Client: A helix phenylalanine, beside an exposed strand edge, marks this site on 4-hydroxybenzoyl-CoA thioesterase.
The target is: MSQNCRILGNTFHSDMLVRFSHCDPAGIVFYPQYFIMFNGLVEDWFNQGLGVNYARYITEHRLGFPIVKLECDFVAPSKIGEIITLGLRLEKLGRSSMAIAVDCRYRNEERLRARFVLVAMDLERQRAQPIPDDLRELMQAFEQGQFDINNLRRDS
The starting minibinder is: GSIKTIHFHIKAKFLSLNDLAEILIFASQIIKGDAKSVRFEYPDDFSLDGDAVLVIVDDDGEEYEFRI

Structure prediction before any mutation:
């Protein structure tokens, strides 16, 4: 189930097949599609990395994580059929915000570097709110490397 | 000059990464070709009353600024 995802140190890794739907007619990833991939990566990080149900935060707790800042440098193109690896690292955890670094690699080649800030938001009131304590504790443990794949295997 | 400013009107106060992707898809109909970089930021204190700024630099180094 999670063979395409793993945590090494304090980085959440996810392998992804570049599909036709990601690409322009020449088979090169159309750059806005990476941002959809980043959104999926964050959801995967919650669900597979932190072990929380992202969808329940939206539907039951009415808590979202909109973007308020982003920088992305596109270093080299990705092509249809490649299996790329996205890596997510938590750089800073504020009261309501999280600064996330993402890279994308194919084999030994860097394809992009991105950094963005998400803010925990009350979806009903449309206002920022503090990250819930239990979620914050999981994020802190992740940032500190406590979810390393070697540590996760001790759960069995 | 070298900076072209385009205003978008968006009703949502906060944007998801998917919303940003949609904005970029729309912007790409104005800017042909690939991008070298993308920057996005709300000005200051994250007040949603002001315009957010999206900057796209294309492969030729041309800079495009969008206010949303």
């Amino acid at each position: 189930m999670s063979q395409n995802c793993r945590i090494l140190g304090n980085t959440f890794h996810s392998d992804m097949l570049v599909r036709f739907s990601h690409c322009d007619p020449a088979g090169i990833v159309f750059y806005p599609q990476y941002f959809i991939m980043f959104n999926g990566l964050v959801e995967d990080w919650f669900n597979q990395g932190l072990g929380v149900n992202y969808a329940r935060y939206i539907t039951e707790h009415r808590l979202g994580f909109p973007i308020v800042k982003l920088e992305c440098d596109f270093v080299a193109p990705s092509k249809i059929g490649e299996i790329i690896t996205l890596g997510l690292r938590l750089e800073k955890l504020g009261r309501s915000s999280m600064a996330i670094a993402v890279d994308c690699r194919y084999r030994n080649e860097e394809r992009l570097r991105a950094r963005f800030v998400l803010v925990a938001m009350d979806l009903e009131r449309q206002r920022a709110q503090p990250i819930p304590d239990d979620l914050r504790e999981l994020m802190q443990a992740f940032e500190q490397g406590q979810f390393d794949i070697n540590n996760l295997r001790r759960d069995s | 000059g070298s900076i072209k400013t385009i205003h978008f009107h968006i009703k949502a106060k906060f944007l998801s990464l998917n919303d940003l992707a949609e904005i970029l898809i729309f912007a790409s109909q104005i800017i042909k070709g690939d991008a070298k970089s993308v920057r996005f930021e709300y000005p200051d204190d994250f007040s949603l009353d002001g315009d957010a700024v999206l900057v796209i630099v294309d492969d030729d180094g041309e800079e495009y600024e969008f206010r949303i």

Consultant: Every structure and outcome here is a computed estimate, with nothing measured. The binder's first helix covers that residue, target Phe35, while its second strand pairs with the target's edge. Each step changes the current lead, initially this design.

Client: Suppose the binder gains p.Phe14Val, p.Leu15Ile, p.Leu17Val and p.Glu41Phe. What happens to binding?

Consultant: Probably little. Binder Val17 loses target Phe38 and Phe116, Val14 keeps only target Pro66, and the salt bridge to target Lys69 disappears. New packing by binder Ala21 and Phe40 may compensate.

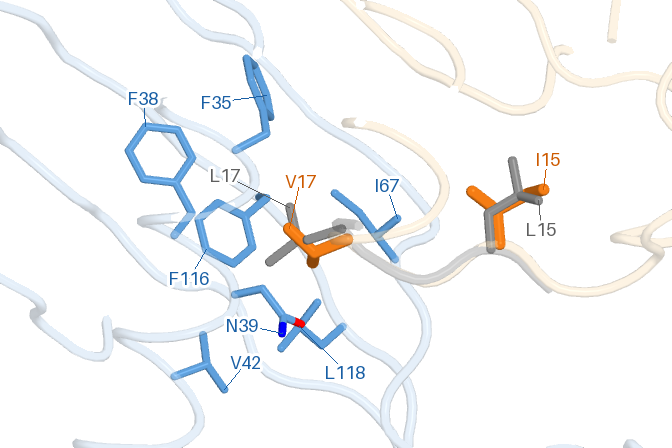
p.Leu17Val and p.Leu15Ile near target Phe38, Ile67 and Phe116, with old side chains gray, new ones orange and target residues blue. Only one of the repeated predictions is pictured each time, with dashes for its possible hydrogen bonds; the text counts only contacts that most of the models share.

Client: Do p.Leu17Ile and p.Asp34Leu strengthen binding?

Consultant: No, predicted binding weakens. The binder's helix residue 17 trades target Phe38 for Phe35 and Leu118, and loop residue 34 sheds a like-charge pairing with target Asp24. Neither obviously explains the decline.

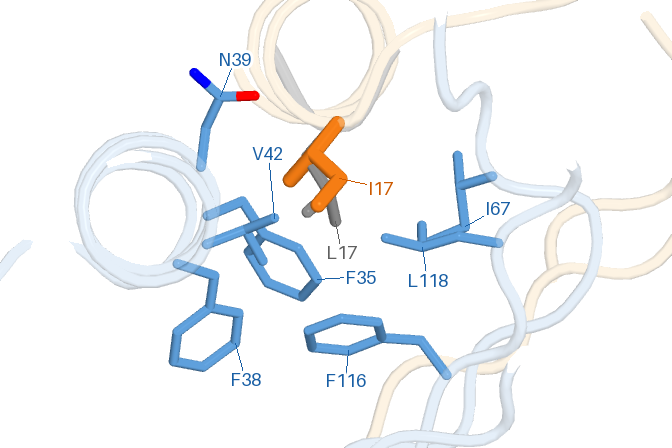
p.Leu17Ile beside target Phe35, Phe38 and Leu118.

Client: With p.Leu17Phe, p.Asn18Ser, p.Phe40Arg and p.Tyr42Trp, would binding get stronger?

Consultant: No, it would likely weaken sharply. Binder Phe17 reaches more target residues, but Trp42 lacks the backbone bond to target Val68, and Arg40 brings charge to a greasy stretch, a possible cost.

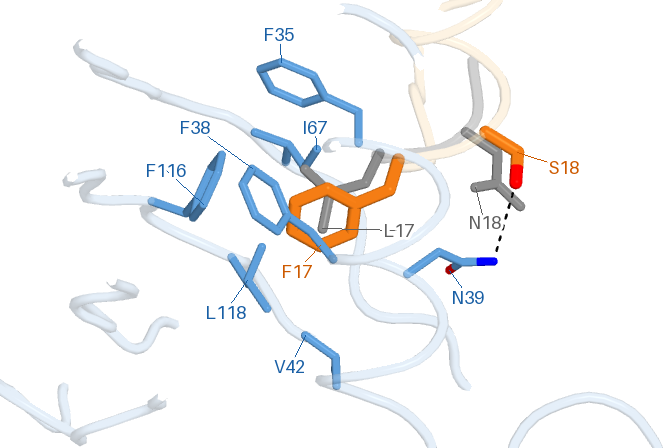
p.Leu17Phe and p.Asn18Ser near target Phe38, Asn39 and Val42.

Client: True or false: p.Leu15Phe with p.Pro43Asp binds less tightly than the current lead.

Consultant: False; it is predicted to bind more tightly and becomes the current lead. Binder residue 15 keeps its backbone bond to target Ile67, which binder Phe40 now also touches, while Asp43 makes no lasting contact. The cause of the gain is unclear.

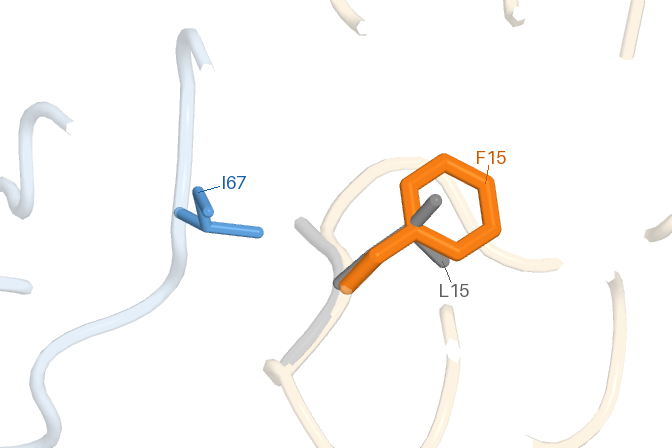
p.Leu15Phe beside target Ile67.

Client: Suppose we introduce p.Leu17Lys, p.Leu24Ile, p.Ala35Phe and p.Phe40Leu. What follows?

Consultant: Binding would probably weaken greatly, and no reliable complex emerges. Binder Leu17 normally nestles among target Phe38, Ile67 and Phe116, where a charge plausibly fits badly, though all the changes affect interface positions.

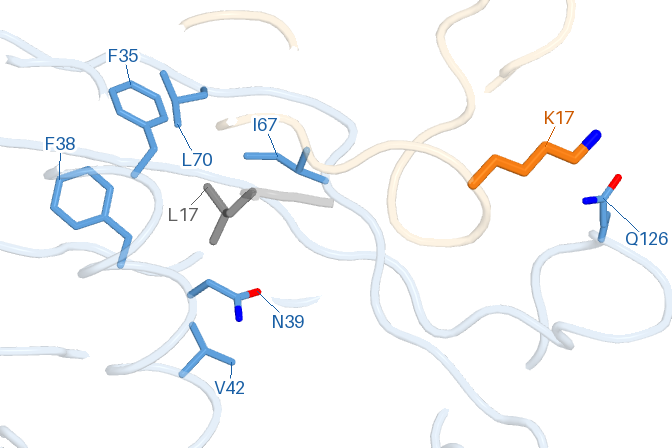
p.Leu17Lys laid onto the earlier pose, near target Phe35, Phe38 and Ile67.

Client: Do p.Ser37His and p.Phe40Tyr strengthen binding?

Consultant: No, modelled binding weakens. On the binder's strand, His37 adds hydrogen bonds to target Cys72 and Asp73, and Tyr40 keeps phenylalanine's contacts. Burying its hydroxyl near target Ile67 and Val68 might cost something.

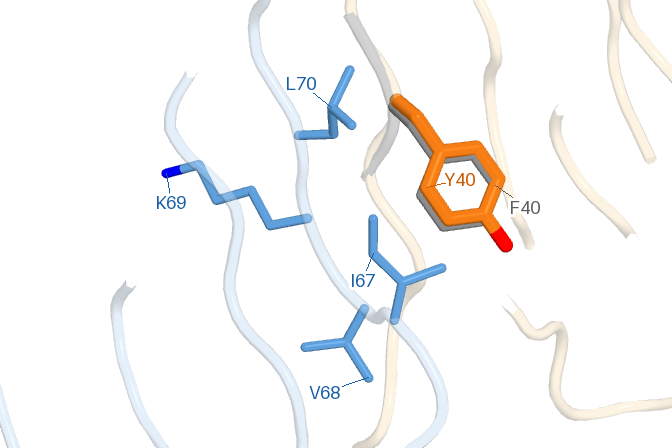
p.Phe40Tyr beside target Ile67, Val68 and Leu70.

Client: With p.Asn18Gln and p.Ala35Ile, would binding get stronger?

Consultant: No, it would likely stay about the same. Binder Gln18 only grazes target Asn39, while Ile35 rests against target Tyr31 and Phe74 as alanine does, suggesting room for a branched side chain.

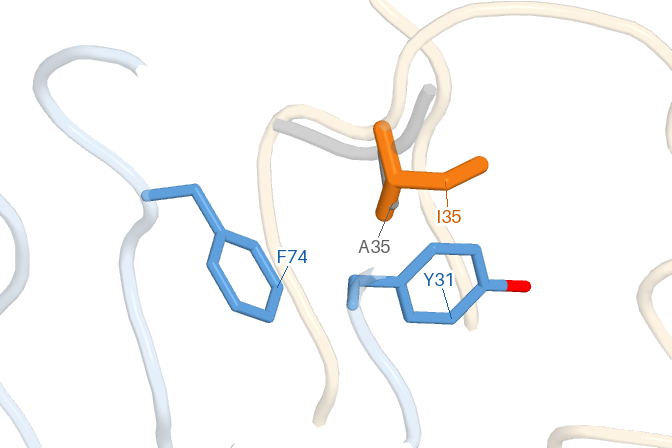
p.Ala35Ile beside target Tyr31 and Phe74.

Client: True or false: p.Phe14Leu, p.Ile25Glu, p.Ser28Arg and p.Arg39Tyr together loosen binding.

Consultant: True, as predicted. Binder Leu14 retains target Pro66, Met121 and Gln126, and Glu25 adds a hydrogen bond to target Gln33. Placing charged residues 25 and 28 against target Phe30 may outweigh that.

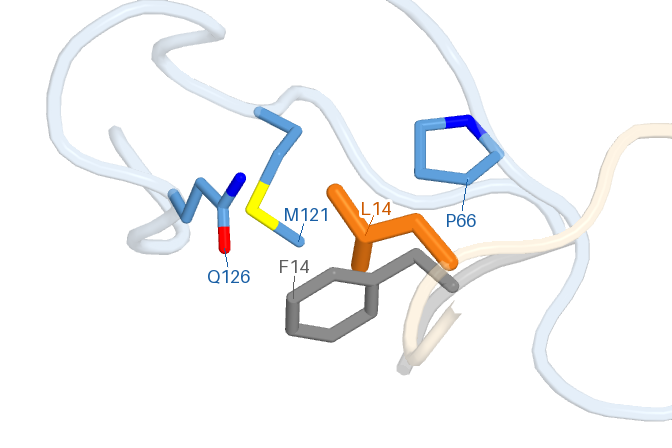
p.Phe14Leu beside target Pro66, Met121 and Gln126.

Client: Suppose the binder takes p.Ser37Ala and p.Phe46Gln. What then?

Consultant: Probably little difference in binding. Binder Ala37 merely brushes target Asp73, which serine contacts, and loop residue 46 has no stable partner before or after.

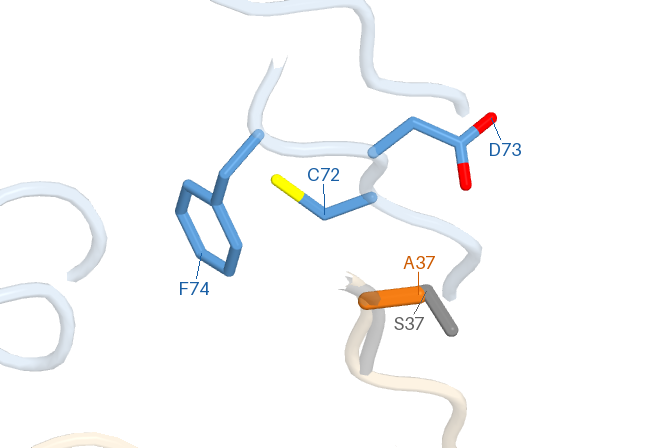
p.Ser37Ala beside target Cys72, Asp73 and Phe74.

Client: Do p.Arg39Lys and p.Phe40Leu strengthen binding?

Consultant: No, computed binding weakens. Binder Lys39 still meets target Glu71. Leu40 keeps the backbone bond to target Leu70 but loses the ring's contacts with target Ile67 and Val68, the likelier cause.

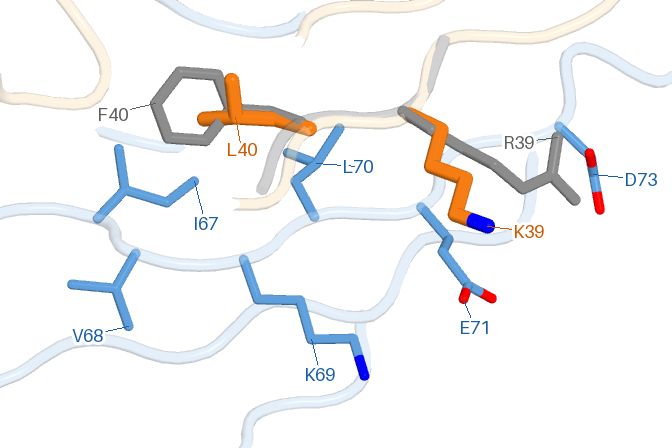
p.Phe40Leu and p.Arg39Lys along target Ile67, Val68, Leu70 and Glu71.

Client: With p.Phe15Glu, p.Ala21Met, p.Ala35Leu and p.Phe40Trp, would binding get stronger?

Consultant: No, it would likely be far weaker, with no trustworthy placement. Enlarging the binder's Ala21, Ala35 and Phe40 together may overcrowd the surface around target Ile36, Tyr31 and Val68.

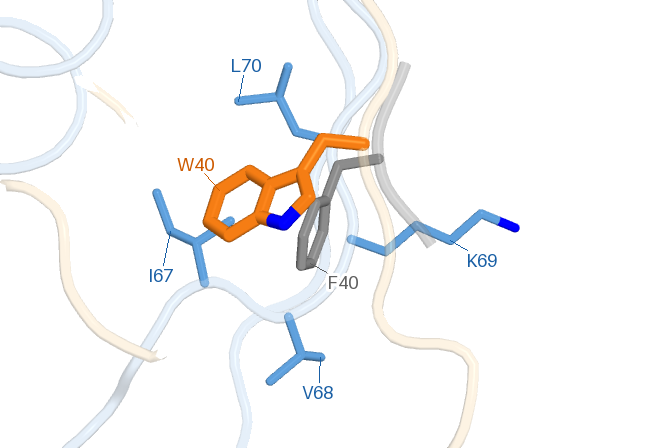
p.Phe40Trp beside target Ile67, Val68 and Leu70.

Client: True or false: p.Leu17Arg with p.Asp34Val binds less tightly than the current lead.

Consultant: True, far less tightly in the model. Binder Arg17 abandons leucine's pocket, and binder Phe15 loses its backbone bond to target Ile67. Val34 has no regular partner. As with lysine, the pocket seems to reject charge.

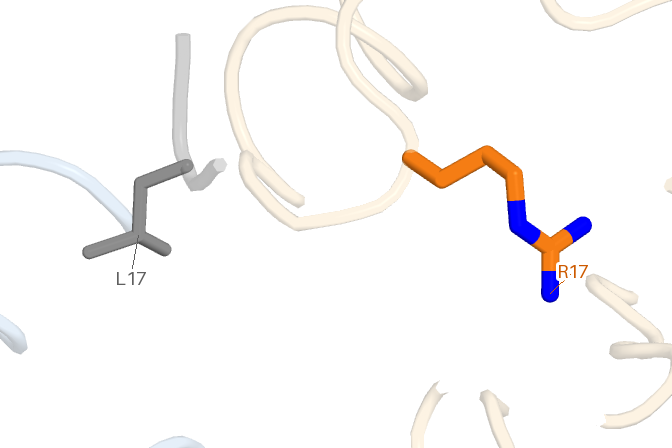
p.Leu17Arg with the old binder laid onto the new pose, and no target residue near enough to draw.

Client: Suppose we add p.Leu17Phe, p.Asn18Arg, p.Phe40Ile and p.Glu41Ser. How does binding respond?

Consultant: It would probably drop steeply. Binder Phe17 again touches more of the pocket, but Arg18 loses target Asn39, and Ile40 loses target Ile67 and Val68. Those losses may matter, or the new ring may fit poorly.

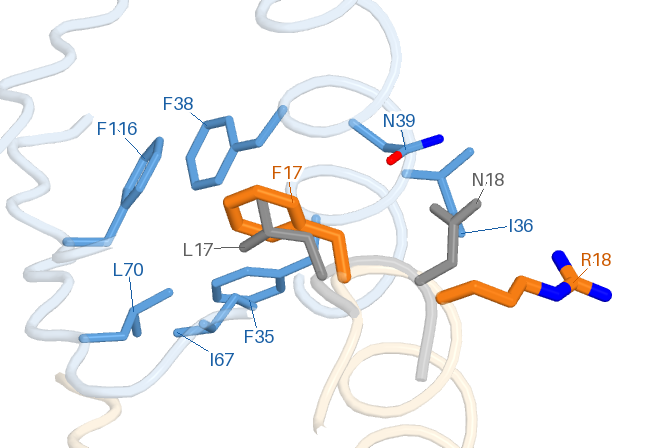
p.Leu17Phe and p.Asn18Arg near target Ile36, Phe38 and Asn39.

Client: Do p.Ile25Val, p.Asp34Lys, p.Ala35Val and p.Tyr42Asn strengthen binding?

Consultant: Yes, predicted binding strengthens, making this the current lead. Binder Val25 keeps target Pro32, Val35 keeps target Tyr31 and Phe74, and Lys34 has no firm contact. Binder Asn42 bonds to the target's Val68 backbone, Ser28 hydrogen-bonds to target Tyr31, and Arg39 regains a salt bridge with target Asp73. Better seating may explain it, but no single change earns the credit.

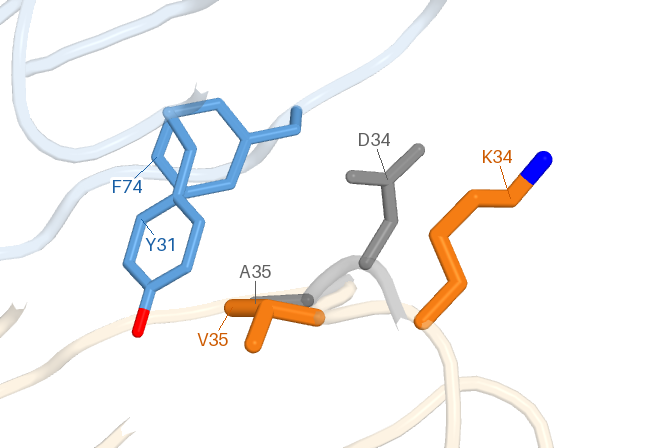
p.Ala35Val and p.Asp34Lys near target Tyr31 and Phe74.

Client: With p.Gln29Glu and p.Ile31Val, would binding get stronger?

Consultant: No, it is expected to stay about level. Neither binder position engages the target. The binder's Ser28 hydrogen bond and Arg39 salt bridge vanish, so they appear dispensable.

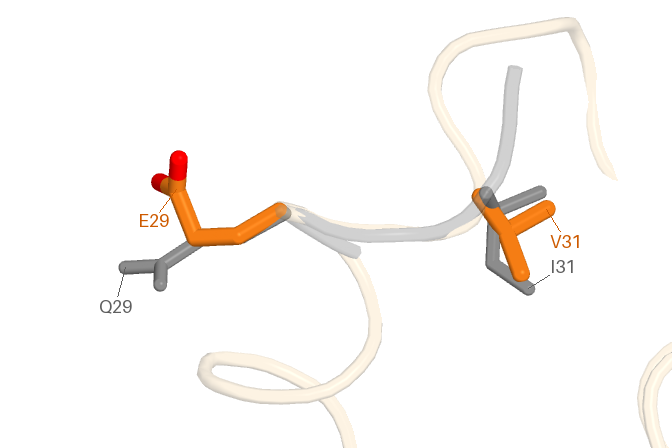
p.Ile31Val and p.Gln29Glu, with no target residue near enough to draw.

Client: True or false: p.Phe15Arg, p.Leu20Ile, p.Ala21Lys and p.Phe40Met together loosen binding.

Consultant: True, and greatly, by prediction. Binder Met40 preserves the ring's contacts and Arg15 its backbone bond, but Ile20 loses target Ile67. Binder Lys21 presses a long, charged chain against target Pro32 and Ile36, a plausible misfit.

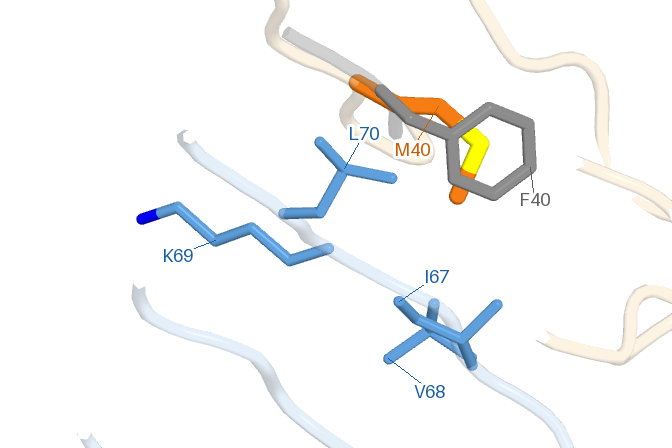
p.Phe40Met beside target Ile67, Val68 and Leu70.

Client: Suppose the binder carries p.Asn18Gln, p.Ala21Ile, p.Asn42Phe and p.Phe46Met. What happens?

Consultant: Binding would likely weaken severely. In the current lead, binder Phe46 lies against target Pro66, Val68, Val119, Met121 and Ala128; methionine keeps only Ala128. Binder Gln18 loses target Asn39, and the bulkier Ile21 may displace the helix.

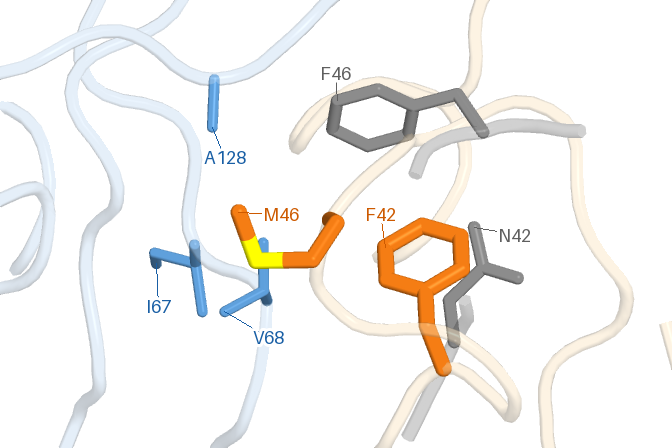
p.Phe46Met and p.Asn42Phe near target Ile67, Val68 and Ala128, with the old binder laid onto the new pose.

Client: Do p.Phe14Gln, p.Lys36Ile, p.Val38Asp and p.Ile56Leu strengthen binding?

Consultant: No, predicted binding falls drastically, leaving no dependable arrangement. Binder Val38 sits among target Tyr31, Phe35, Leu70 and Phe74, so burying aspartate there is a strong suspect, though it isn't tested alone.

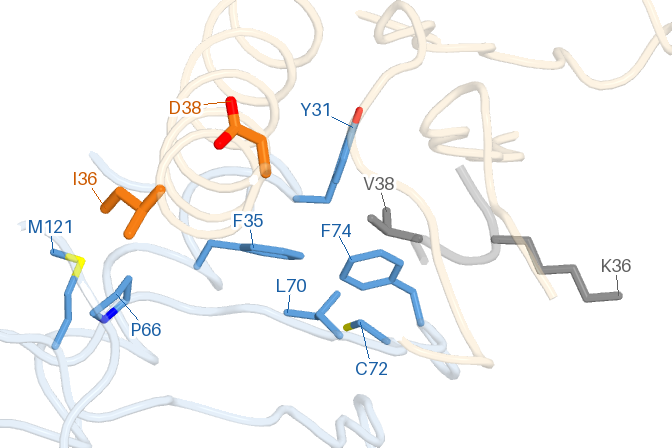
p.Val38Asp and p.Lys36Ile laid onto the earlier pose, near target Tyr31, Phe35, Leu70 and Phe74.

Client: Which design comes out best?

Consultant: The current lead, with a confidently modelled interface. It carries p.Leu15Phe, p.Ile25Val, p.Asp34Lys, p.Ala35Val, p.Tyr42Asn and p.Pro43Asp.
Its sequence is: GSIKTIHFHIKAKFFSLNDLAEILVFASQIIKGKVKSVRFENDDDFSLDGDAVLVIVDDDGEEYEFRI

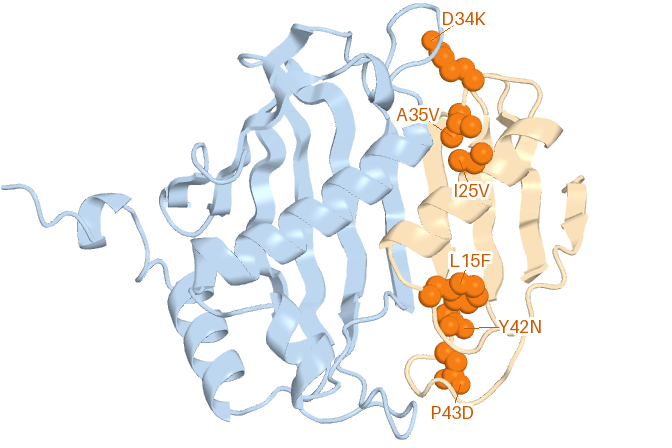
The final complex, with the target pale blue, the binder pale orange and side chains differing from the start as orange spheres.

Client: What does this target want from a binder?

Consultant: The predictions favor backbone pairing from binder residues 15, 36, 38, 40 and 42 to target Ile67, Phe74, Cys72, Leu70 and Val68, surrounded by snug nonpolar side chains. On the binder's strand, that means Val38 and Phe40; every variant replacing the latter fares worse. Its helix offers Leu17 to the pocket at target Phe38 and Phe116, Leu20 and Leu24 to target Phe35, and small Ala21 to target Ile36. In its loops, compact Val35 meets target Tyr31 and Phe74, while Phe14 and Phe46 cover target Pro66 and Met121.

Since changes come in groups, these preferences are inferences. The predictions argue against charge at binder positions 17, 21, 38 and 40, bulk at 21 or a ring at 17, and against assuming that extra contacts mean tighter binding.